# Fitting a nanobody to a methionine patch on a bacterial SCP2 domain

A methionine on a helix of the target, a bacterial SCP2 sterol-binding domain-containing protein, offers a flexible, greasy side chain for a binder to close around. More methionines and a phenylalanine lie nearby, and polar residues border the patch. The binder is a nanobody of 116 residues.

Target sequence: MSEVSELFDQMASRFDADEWGGTEATMEFNITGDDGGTWTAHIEDGSLRVEEGPAEEPTMSLTCSAEDFVKIANGELNGVNAFMMGKLKIDGEMSLAMKLQTLLS

Starting nanobody: QVQLQESGGGLVQAGGSLRLSCVASGRDYRMYVVVWFRQAPGKERKFVAAINPEKTLYAESVKGRFTISRDNAKNTVHLQMNSLKPEDTAVYYCHSQDDESYPSYWGKGTQVTVSS

Modelled complex:
């Protein structure tokens, strides 16, 4: 099991309903490189569901290398800095990217 | 050795304006990504605005009131803060990171206090 897949498996345990309350989102994560893949996180009614595979109509899509994704989860790379450095490509709502750190760490 | 220094903080009444500056020492270091963060007493450090050569990004709470800009000739980044509110009271830090694996640099912060 890859480090990336473990991050997605653990995402539900890190989810904070108070922080994400009132948010409805379908967030597609396209993780490139070795140990990458595609995951989709669904946030609705103060709960989170994560599945492997793409979303049909995501509200946000994120593209990032596996290496950089792990660095963001470990706190070695701030998500805003990653976006401004071109390490994250984001389509959709940017406000969701600012909260990404809390889902991963 | 690179050091960042913020300036331009102070006390201002609500509705007023301040202009913060962030300058890097060391003429060989050019700020590529610059991010302003702020930290209110007892709270976590939060994103305010960011700039690189191609784009800017703002926190929703400051859009339309704050403007980030850069002066490449002086290797300086500015944060123009208009229509200030008491909620903007915080220590403001500039942060710069060059490409990828380079170390990041923080300033020591400048206090902004907005009175009602």
């Amino acid at each position: 099991m890859s480090e990336v897949s473990e991050l997605f498996d653990q995402m539900a345990s890190r989810f904070d309903a108070d922080e994400w309350g009132g948010t409805e989102a379908t967030m597609e994560f396209n993780i490139t490189g070795d140990d990458g893949g595609t995951w989709t996180a669904h946030i609705e009614d103060g709960s989170l569901r994560v599945e492997e595979g793409p979303a049909e109509e995501p509200t946000m899509s994120l593209t990032c290398s596996a290496e950089d994704f792990v660095k963001i989860a470990n706190g070695e790379l701030n998500g805003v800095n990653a976006f401004m450095m071109g390490k994250l490509k984001i389509d959709g709502e940017m406000s969701l990217a600012m909260k990404l750190q809390t889902l991963l760490s | 050795q690179v050091q960042l220094q913020e300036s331009g903080g102070g006390l201002v009444q609500a509705g007023g304006s301040l202009r913060l500056s962030c300058v890097a020492s060391g003429r060989d270091y050019r700020m590529y990504v610059v991010v302003w963060f702020r930290q209110a007493p007892g709270k976590e450090r939060k994103f305010v605005a960011a700039i690189n050569p191609e784009k800017t990004l703002y926190a929703e709470s400051v859009k339309g009131r704050f403007t980030i800009s850069r002066d490449n000739a002086k290797n300086t980044v500015h944060l123009q803060m208009n229509s200030l509110k008491p909620e903007d009271t915080a220590v403001y830090y500039c942060h710069s990171q060059d490409d990828e694996s380079y170390p990041s640099y923080w300033g020591k912060g400048t206090q902004v206090t907005v009175s009602s």

The structures are predictions and each outcome comes from a computed assessment of the interface, with no experiment to confirm either. Numbering runs sequentially along each chain and follows no antibody scheme.

That methionine is target M84. At the start it meets nanobody V33 in CDR1 and A50, N52, K55 and L57 in CDR2, with N52 also hydrogen bonding to its backbone. Framework F47 rests on target V80 and M98, and Q97 in CDR3 hydrogen bonds to target N81. Every substitution is made in the nanobody, and each trial is compared with the parent, the best design up to that point.

## 1. D98S and D99E

With D98S and D99E in CDR3, the design ranks about level with the parent. Both aspartates only graze target M85, as do their replacements, and a new contact between nanobody Y32 and M85 brings no evident benefit. These positions seem peripheral enough to accept small polar changes. The parent stays.

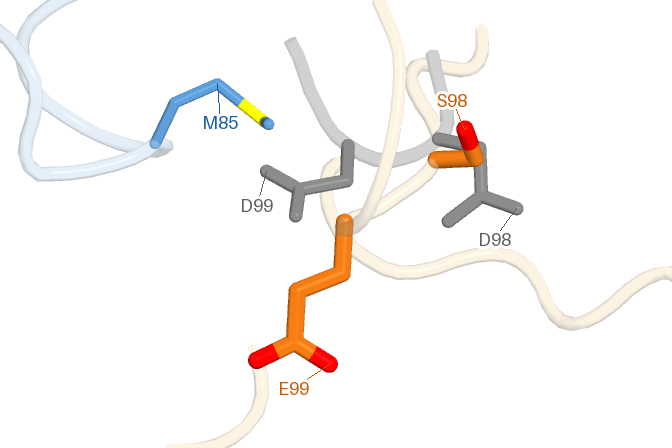
D98S and D99E beside target M85, with old side chains in gray, new ones in orange and target residues in blue. Here and below, any dashes link polar atoms that lie close in one sampled model; the text follows the consensus of the predictions, so the two can differ.

## 2. N52L and Q97V

The pair N52L and Q97V is predicted to bind far worse. In the parent, N52 hydrogen bonds to the target's M84 backbone, while Q97 bonds to target N81 and lies against M85. Neither hydrophobic replacement can make such bonds through its side chain, and the variant has no reliable placement. Either substitution could be responsible, and both are dropped.

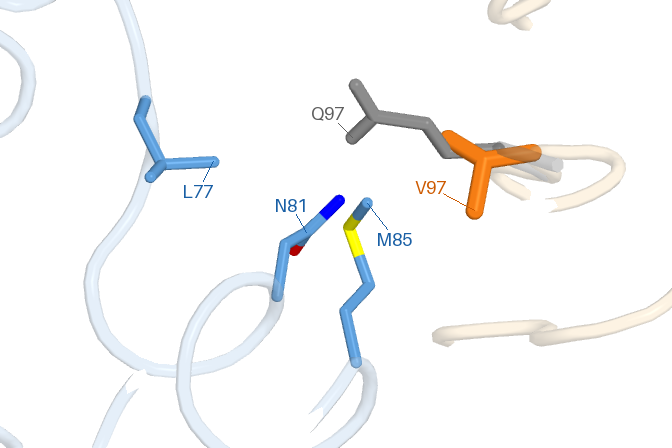
Q97V near target L77, N81 and M85, with the variant laid onto the parent's pose.

## 3. A50F and K55L

When A50F and K55L enter CDR2, the modelled interface deteriorates sharply. Small A50 sits against target M84, and K55 leans on F83 and M84. More hydrophobic surface might seem suitable here, but a ring in the space of a methyl group could crowd M84. This is only an inference, since the variant's pose is uncertain and leucine is not tested alone.

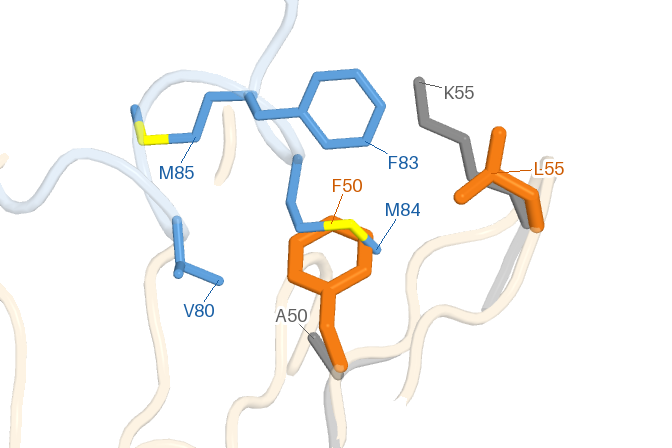
A50F and K55L laid onto the parent's pose, near target V80, F83, M84 and M85.

## 4. R30S

R30S leaves predicted binding essentially unchanged. Neither arginine nor serine at this CDR1 position keeps a steady contact with the target, so the long, positive side chain appears to contribute little. The parent is retained.

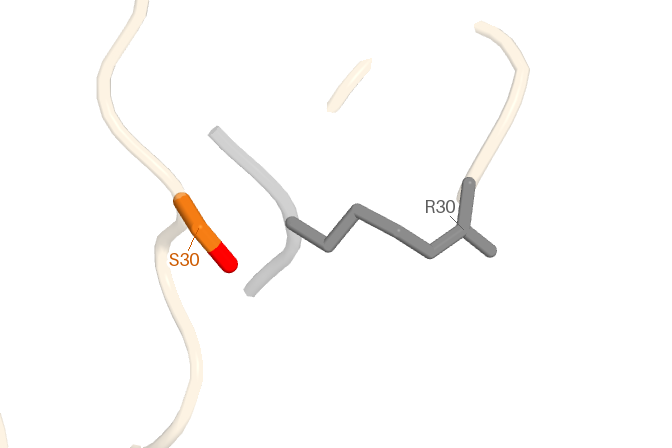
R30S, with no target residue close enough to be drawn.

## 5. K55G and L57M

A design carrying K55G and L57M is much less likely to bind, by the model. The parent's L57 nestles among target F83, M84, M94 and M98, with K55 helping to cover F83 and M84. Glycine removes that cover and may loosen CDR2, while methionine swaps a branched side chain for a more mobile one. No dependable pose emerges to tell these effects apart.

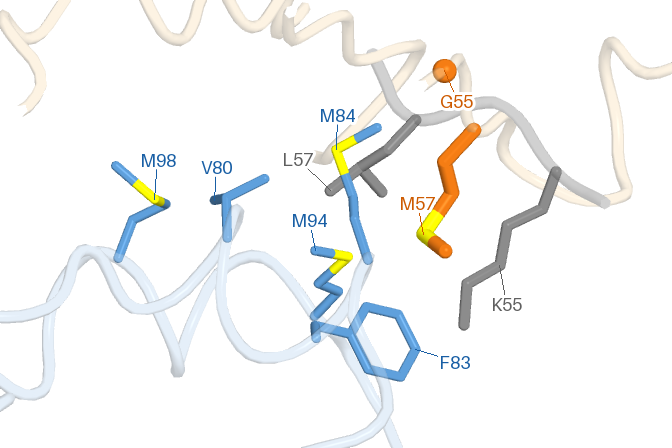
K55G and L57M beside target V80, F83, M84, M94 and M98.

## 6. L57F and D98L

Together, L57F and D98L are predicted to diminish binding, and the variant cannot be placed with confidence. L57 fits against the target's F83 and methionine cluster, whereas D98 only brushes M85. A rigid ring may suit the cluster less well than leucine does, though a hydrophobic residue at 98 could carry its own cost. The parent stands.

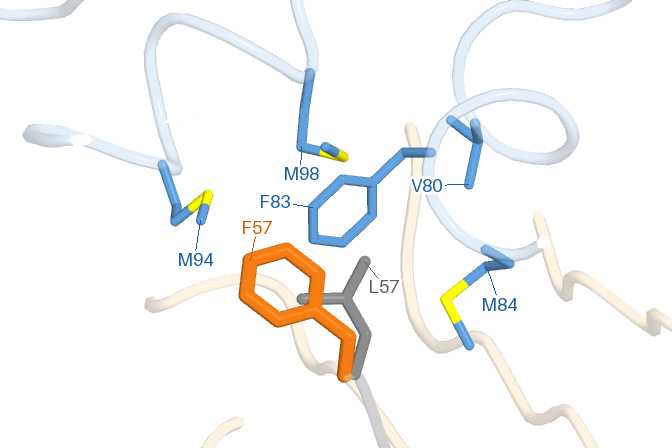
L57F beside target V80, F83, M84, M94 and M98.

## 7. V33Y and N52L

Combining V33Y with N52L gives a design that ranks far lower. V33 ordinarily touches target M84 and M85, and N52 meets M84 from CDR2. The variant finds no settled pose, plausibly because a large ring and a branched hydrocarbon arrive where there is little spare room. Their separate contributions are unknown.

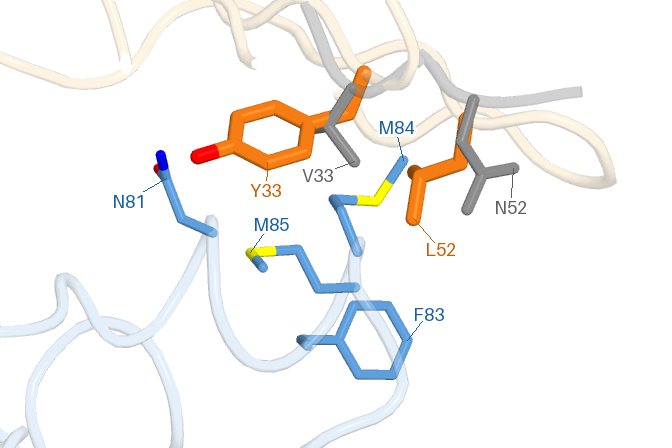
V33Y and N52L laid onto the parent's pose, near target N81, F83, M84 and M85.

## 8. I51P

I51P on its own is predicted to bind much worse. I51 has only a glancing contact with target M84, too little to explain why the variant's placement becomes unreliable. Proline lacks a backbone NH and restricts the chain's geometry, so it probably distorts the strand that presents the neighbouring A50 and N52.

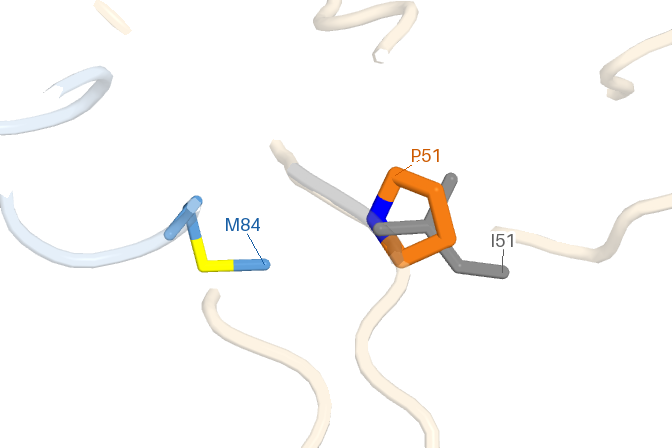
I51P near target M84, with the variant laid onto the parent's pose.

## 9. V35K and N52Y

With V35K and N52Y, the modelled interface deteriorates severely and no trustworthy pose remains. V35 lies just within reach of target N81, and N52 is bonded to the M84 backbone. Lysine may bring a charge into a sheltered spot, and tyrosine may be too large beside M84. Either would be a sufficient reason, and neither substitution is kept.

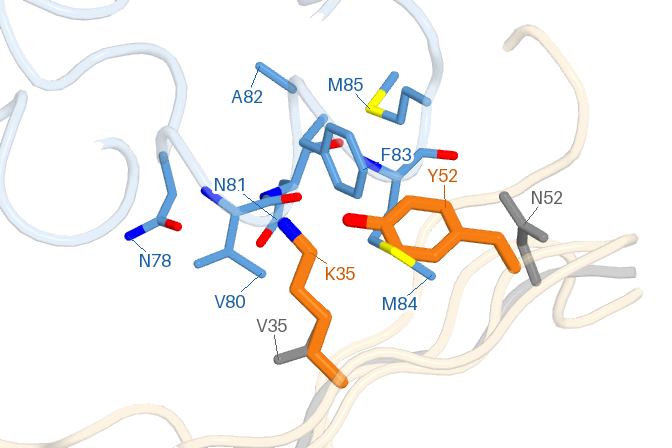
V35K and N52Y laid onto the parent's pose, near target N78, V80, N81, F83, M84 and M85.

## 10. N52T

N52T is about as likely to bind as the parent, by the model. Threonine still rests on target M84 but loses the backbone hydrogen bond. Elsewhere, nanobody Y102 gains contact with target L77 and a hydrogen bond to K87, which may compensate. The bond at 52 thus looks dispensable, and compact size or polarity may matter more. The parent keeps its asparagine.

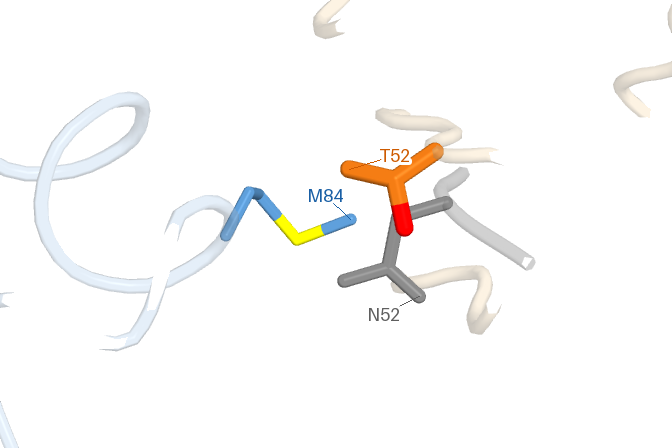
N52T beside target M84.

## 11. Y29F and S101T

Y29F in CDR1 and S101T in CDR3 are together predicted to boost binding, and this variant becomes the parent. Position 29 has no steady target contact before or after, and threonine gives up the faint contact of S101 with target K87. The gains lie elsewhere: nanobody Q97 and Y102 settle against target L77, and Y102 hydrogen bonds to K87.

The substitutions may help seat CDR3 indirectly. However, the same Y102 contacts appear in trial 10 without an improvement, so they are not a full explanation.

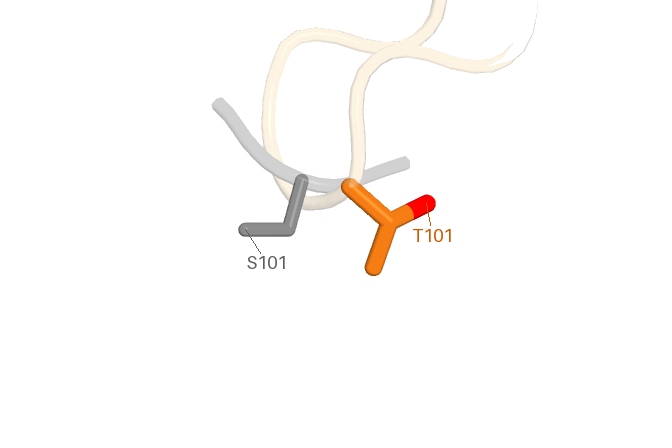
S101T, with no target residue near enough to be drawn.

## 12. N52F

N52F, made alone on the new parent, ranks far lower. Asparagine's contact and backbone bond with target M84 give way to an unresolved pose. Since threonine loses that bond with no net cost, the likelier problem is a bulky, nonpolar ring beside M84. That reading also fits the earlier pairs containing leucine or tyrosine here.

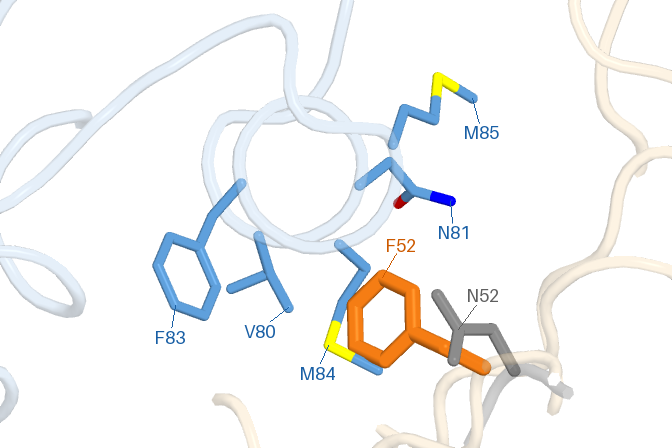
N52F laid onto the parent's pose, near target V80, N81, F83, M84 and M85.

## 13. N52W and Y102D

The variant with N52W and Y102D is predicted to bind far worse. In this parent, Y102 hydrogen bonds to target D68 and K87 and lies against K71, L77 and K87. Aspartate loses the ring's reach and could repel D68. Yet tryptophan beside target M84 might alone account for the lack of a credible pose, so the value of Y102 is not isolated.

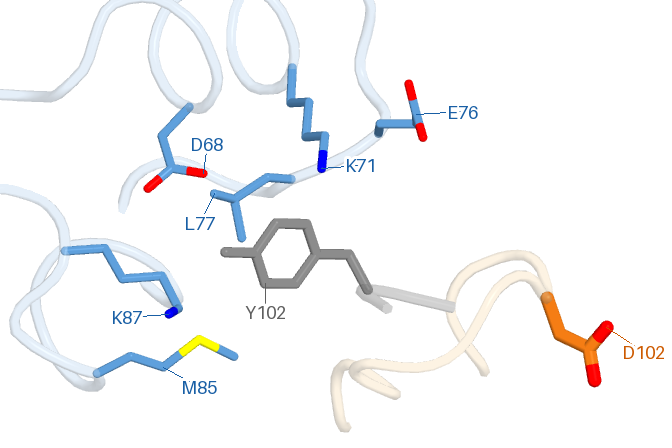
Y102D laid onto the parent's pose, near target D68, K71, E76, L77, M85 and K87.

## 14. V33A and Q97E

V33A with Q97E is predicted to diminish binding greatly, leaving the placement in doubt. V33 now contacts target N81 and M84, while Q97 touches L77 and hydrogen bonds to the backbone of E76 and N78. Alanine would leave less surface against the helix. Glutamate keeps glutamine's shape but loses its hydrogen bond donor and adds a negative charge near E76. Both explanations are plausible, and the parent is unchanged.

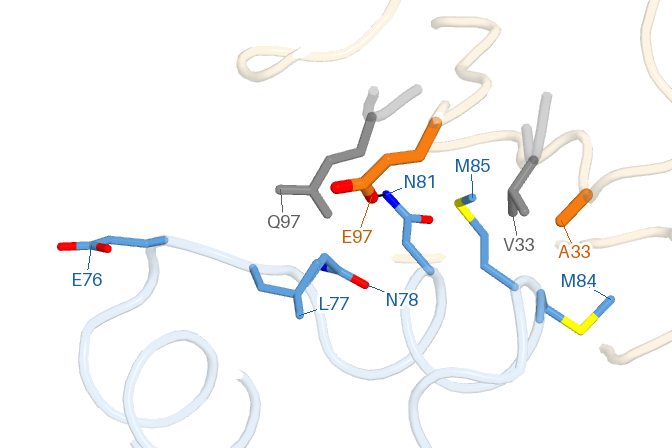
V33A and Q97E beside target E76, L77, N78, N81, M84 and M85.

## 15. D28T and S96Y

With D28T in CDR1 and S96Y in CDR3, the modelled interface improves, and both pass into the new parent. Neither position steadily touches the target, before or after. Nanobody V33 regains contact with target M85, and Y102 comes against D68 while losing its hydrogen bond to K87. An effect on loop shape is possible, but these mixed changes do not show which substitution helps or why.

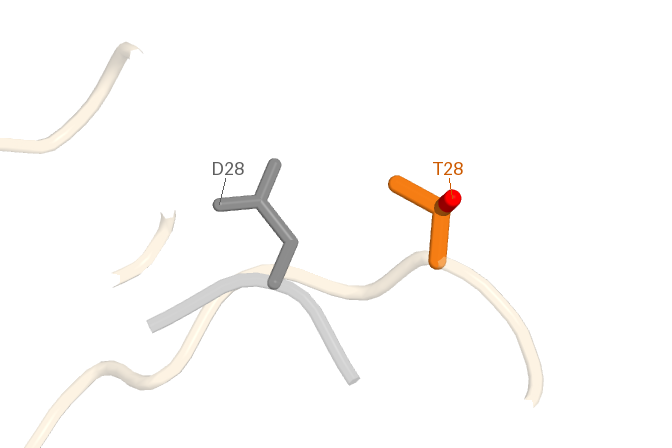
D28T, with the old binder laid onto the new pose and no target residue close enough to be drawn.

## 16. P103A

P103A is predicted to bind better and is carried forward. Neither residue makes a lasting target contact, so the contacts do not explain the gain. Alanine allows more backbone freedom than proline, which may let the adjacent Y102 and the rest of CDR3 sit more comfortably.

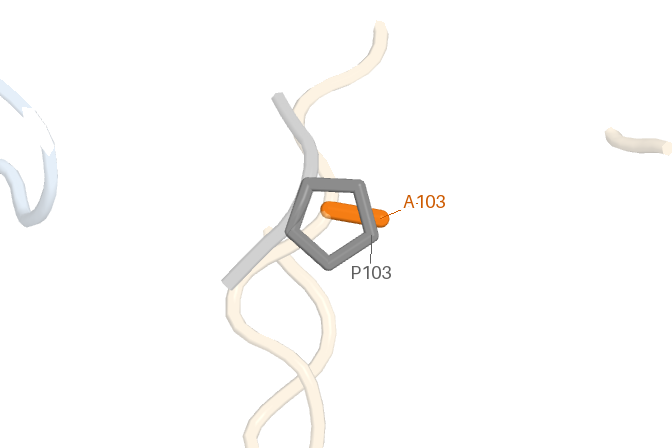
P103A, with no target residue near enough to be drawn.

## 17. V35S and N52W

Adding V35S and N52W makes the design far less likely to bind, by the model. V35 now rests on target V80, a hydrophobic match that serine would probably weaken. Tryptophan again replaces the compact N52 at target M84, and again the pose is indeterminate. The pattern at 52 could explain the result without any cost from serine. Neither is adopted.

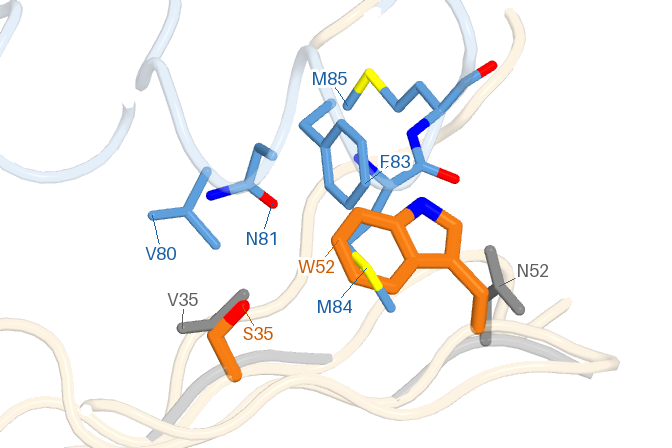
V35S and N52W laid onto the parent's pose, near target V80, N81, F83, M84 and M85.

## 18. A50G and K55R

The combination of A50G and K55R ranks lower than the parent. A50 and K55 both press on target M84, whereas glycine only skims it and arginine makes slight contact with F83 and M84. Nanobody Q97 gains a hydrogen bond to target N81, evidently too little to compensate. Looser packing around M84 is the likely cost, though it cannot be assigned to one substitution.

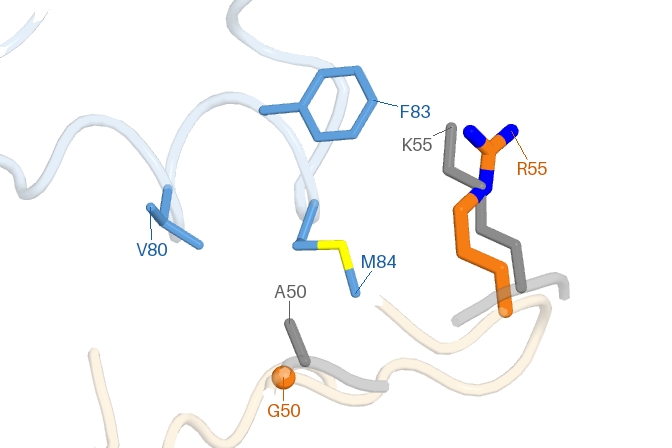
A50G and K55R beside target V80, F83 and M84.

## The resulting design

The best design comes from trial 16 and carries D28T, Y29F, S96Y, S101T and P103A. It ranks far higher than the start, and its interface is predicted with confidence.

Final nanobody: QVQLQESGGGLVQAGGSLRLSCVASGRTFRMYVVVWFRQAPGKERKFVAAINPEKTLYAESVKGRFTISRDNAKNTVHLQMNSLKPEDTAVYYCHYQDDETYASYWGKGTQVTVSS

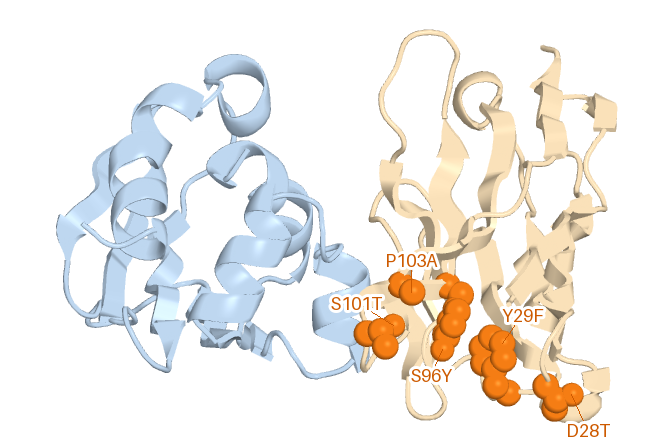
The whole final complex, with the target in pale blue, the nanobody in pale orange and side chains that differ from the start as orange spheres.

## What this target wants from a binder

The predictions favor a close fit of modest side chains around target M84. Nanobody V33, A50, N52, K55 and L57 supply it, with L57 extending to target F83 and M98. Hydrophobic V35 and F47 cover target V80, and F47 also reaches M98. Position 52 appears to need a compact, polar residue, either asparagine or threonine. Alanine at 50, lysine at 55 and leucine at 57 are the safest choices, although their alternatives are tested only in pairs.

At the polar border, the favored design uses hydrogen bonding groups from CDR3. H95 bonds to target N81, the neutral amide of Q97 to the E76 and N78 backbone, and the backbone of D99 to K87. Y102 bonds to target D68 and lays its ring against K71, L77 and K87.

The predictions argue against large side chains at 52 and proline at 51. On paired evidence, they also discourage bulk or truncation at 33 and 50, polar residues at 35, and acidic ones at 97 and 102. Every retained substitution lies at a position without steady target contact, so the favored route is to preserve the core around target M84 and vary the loop residues that may position it.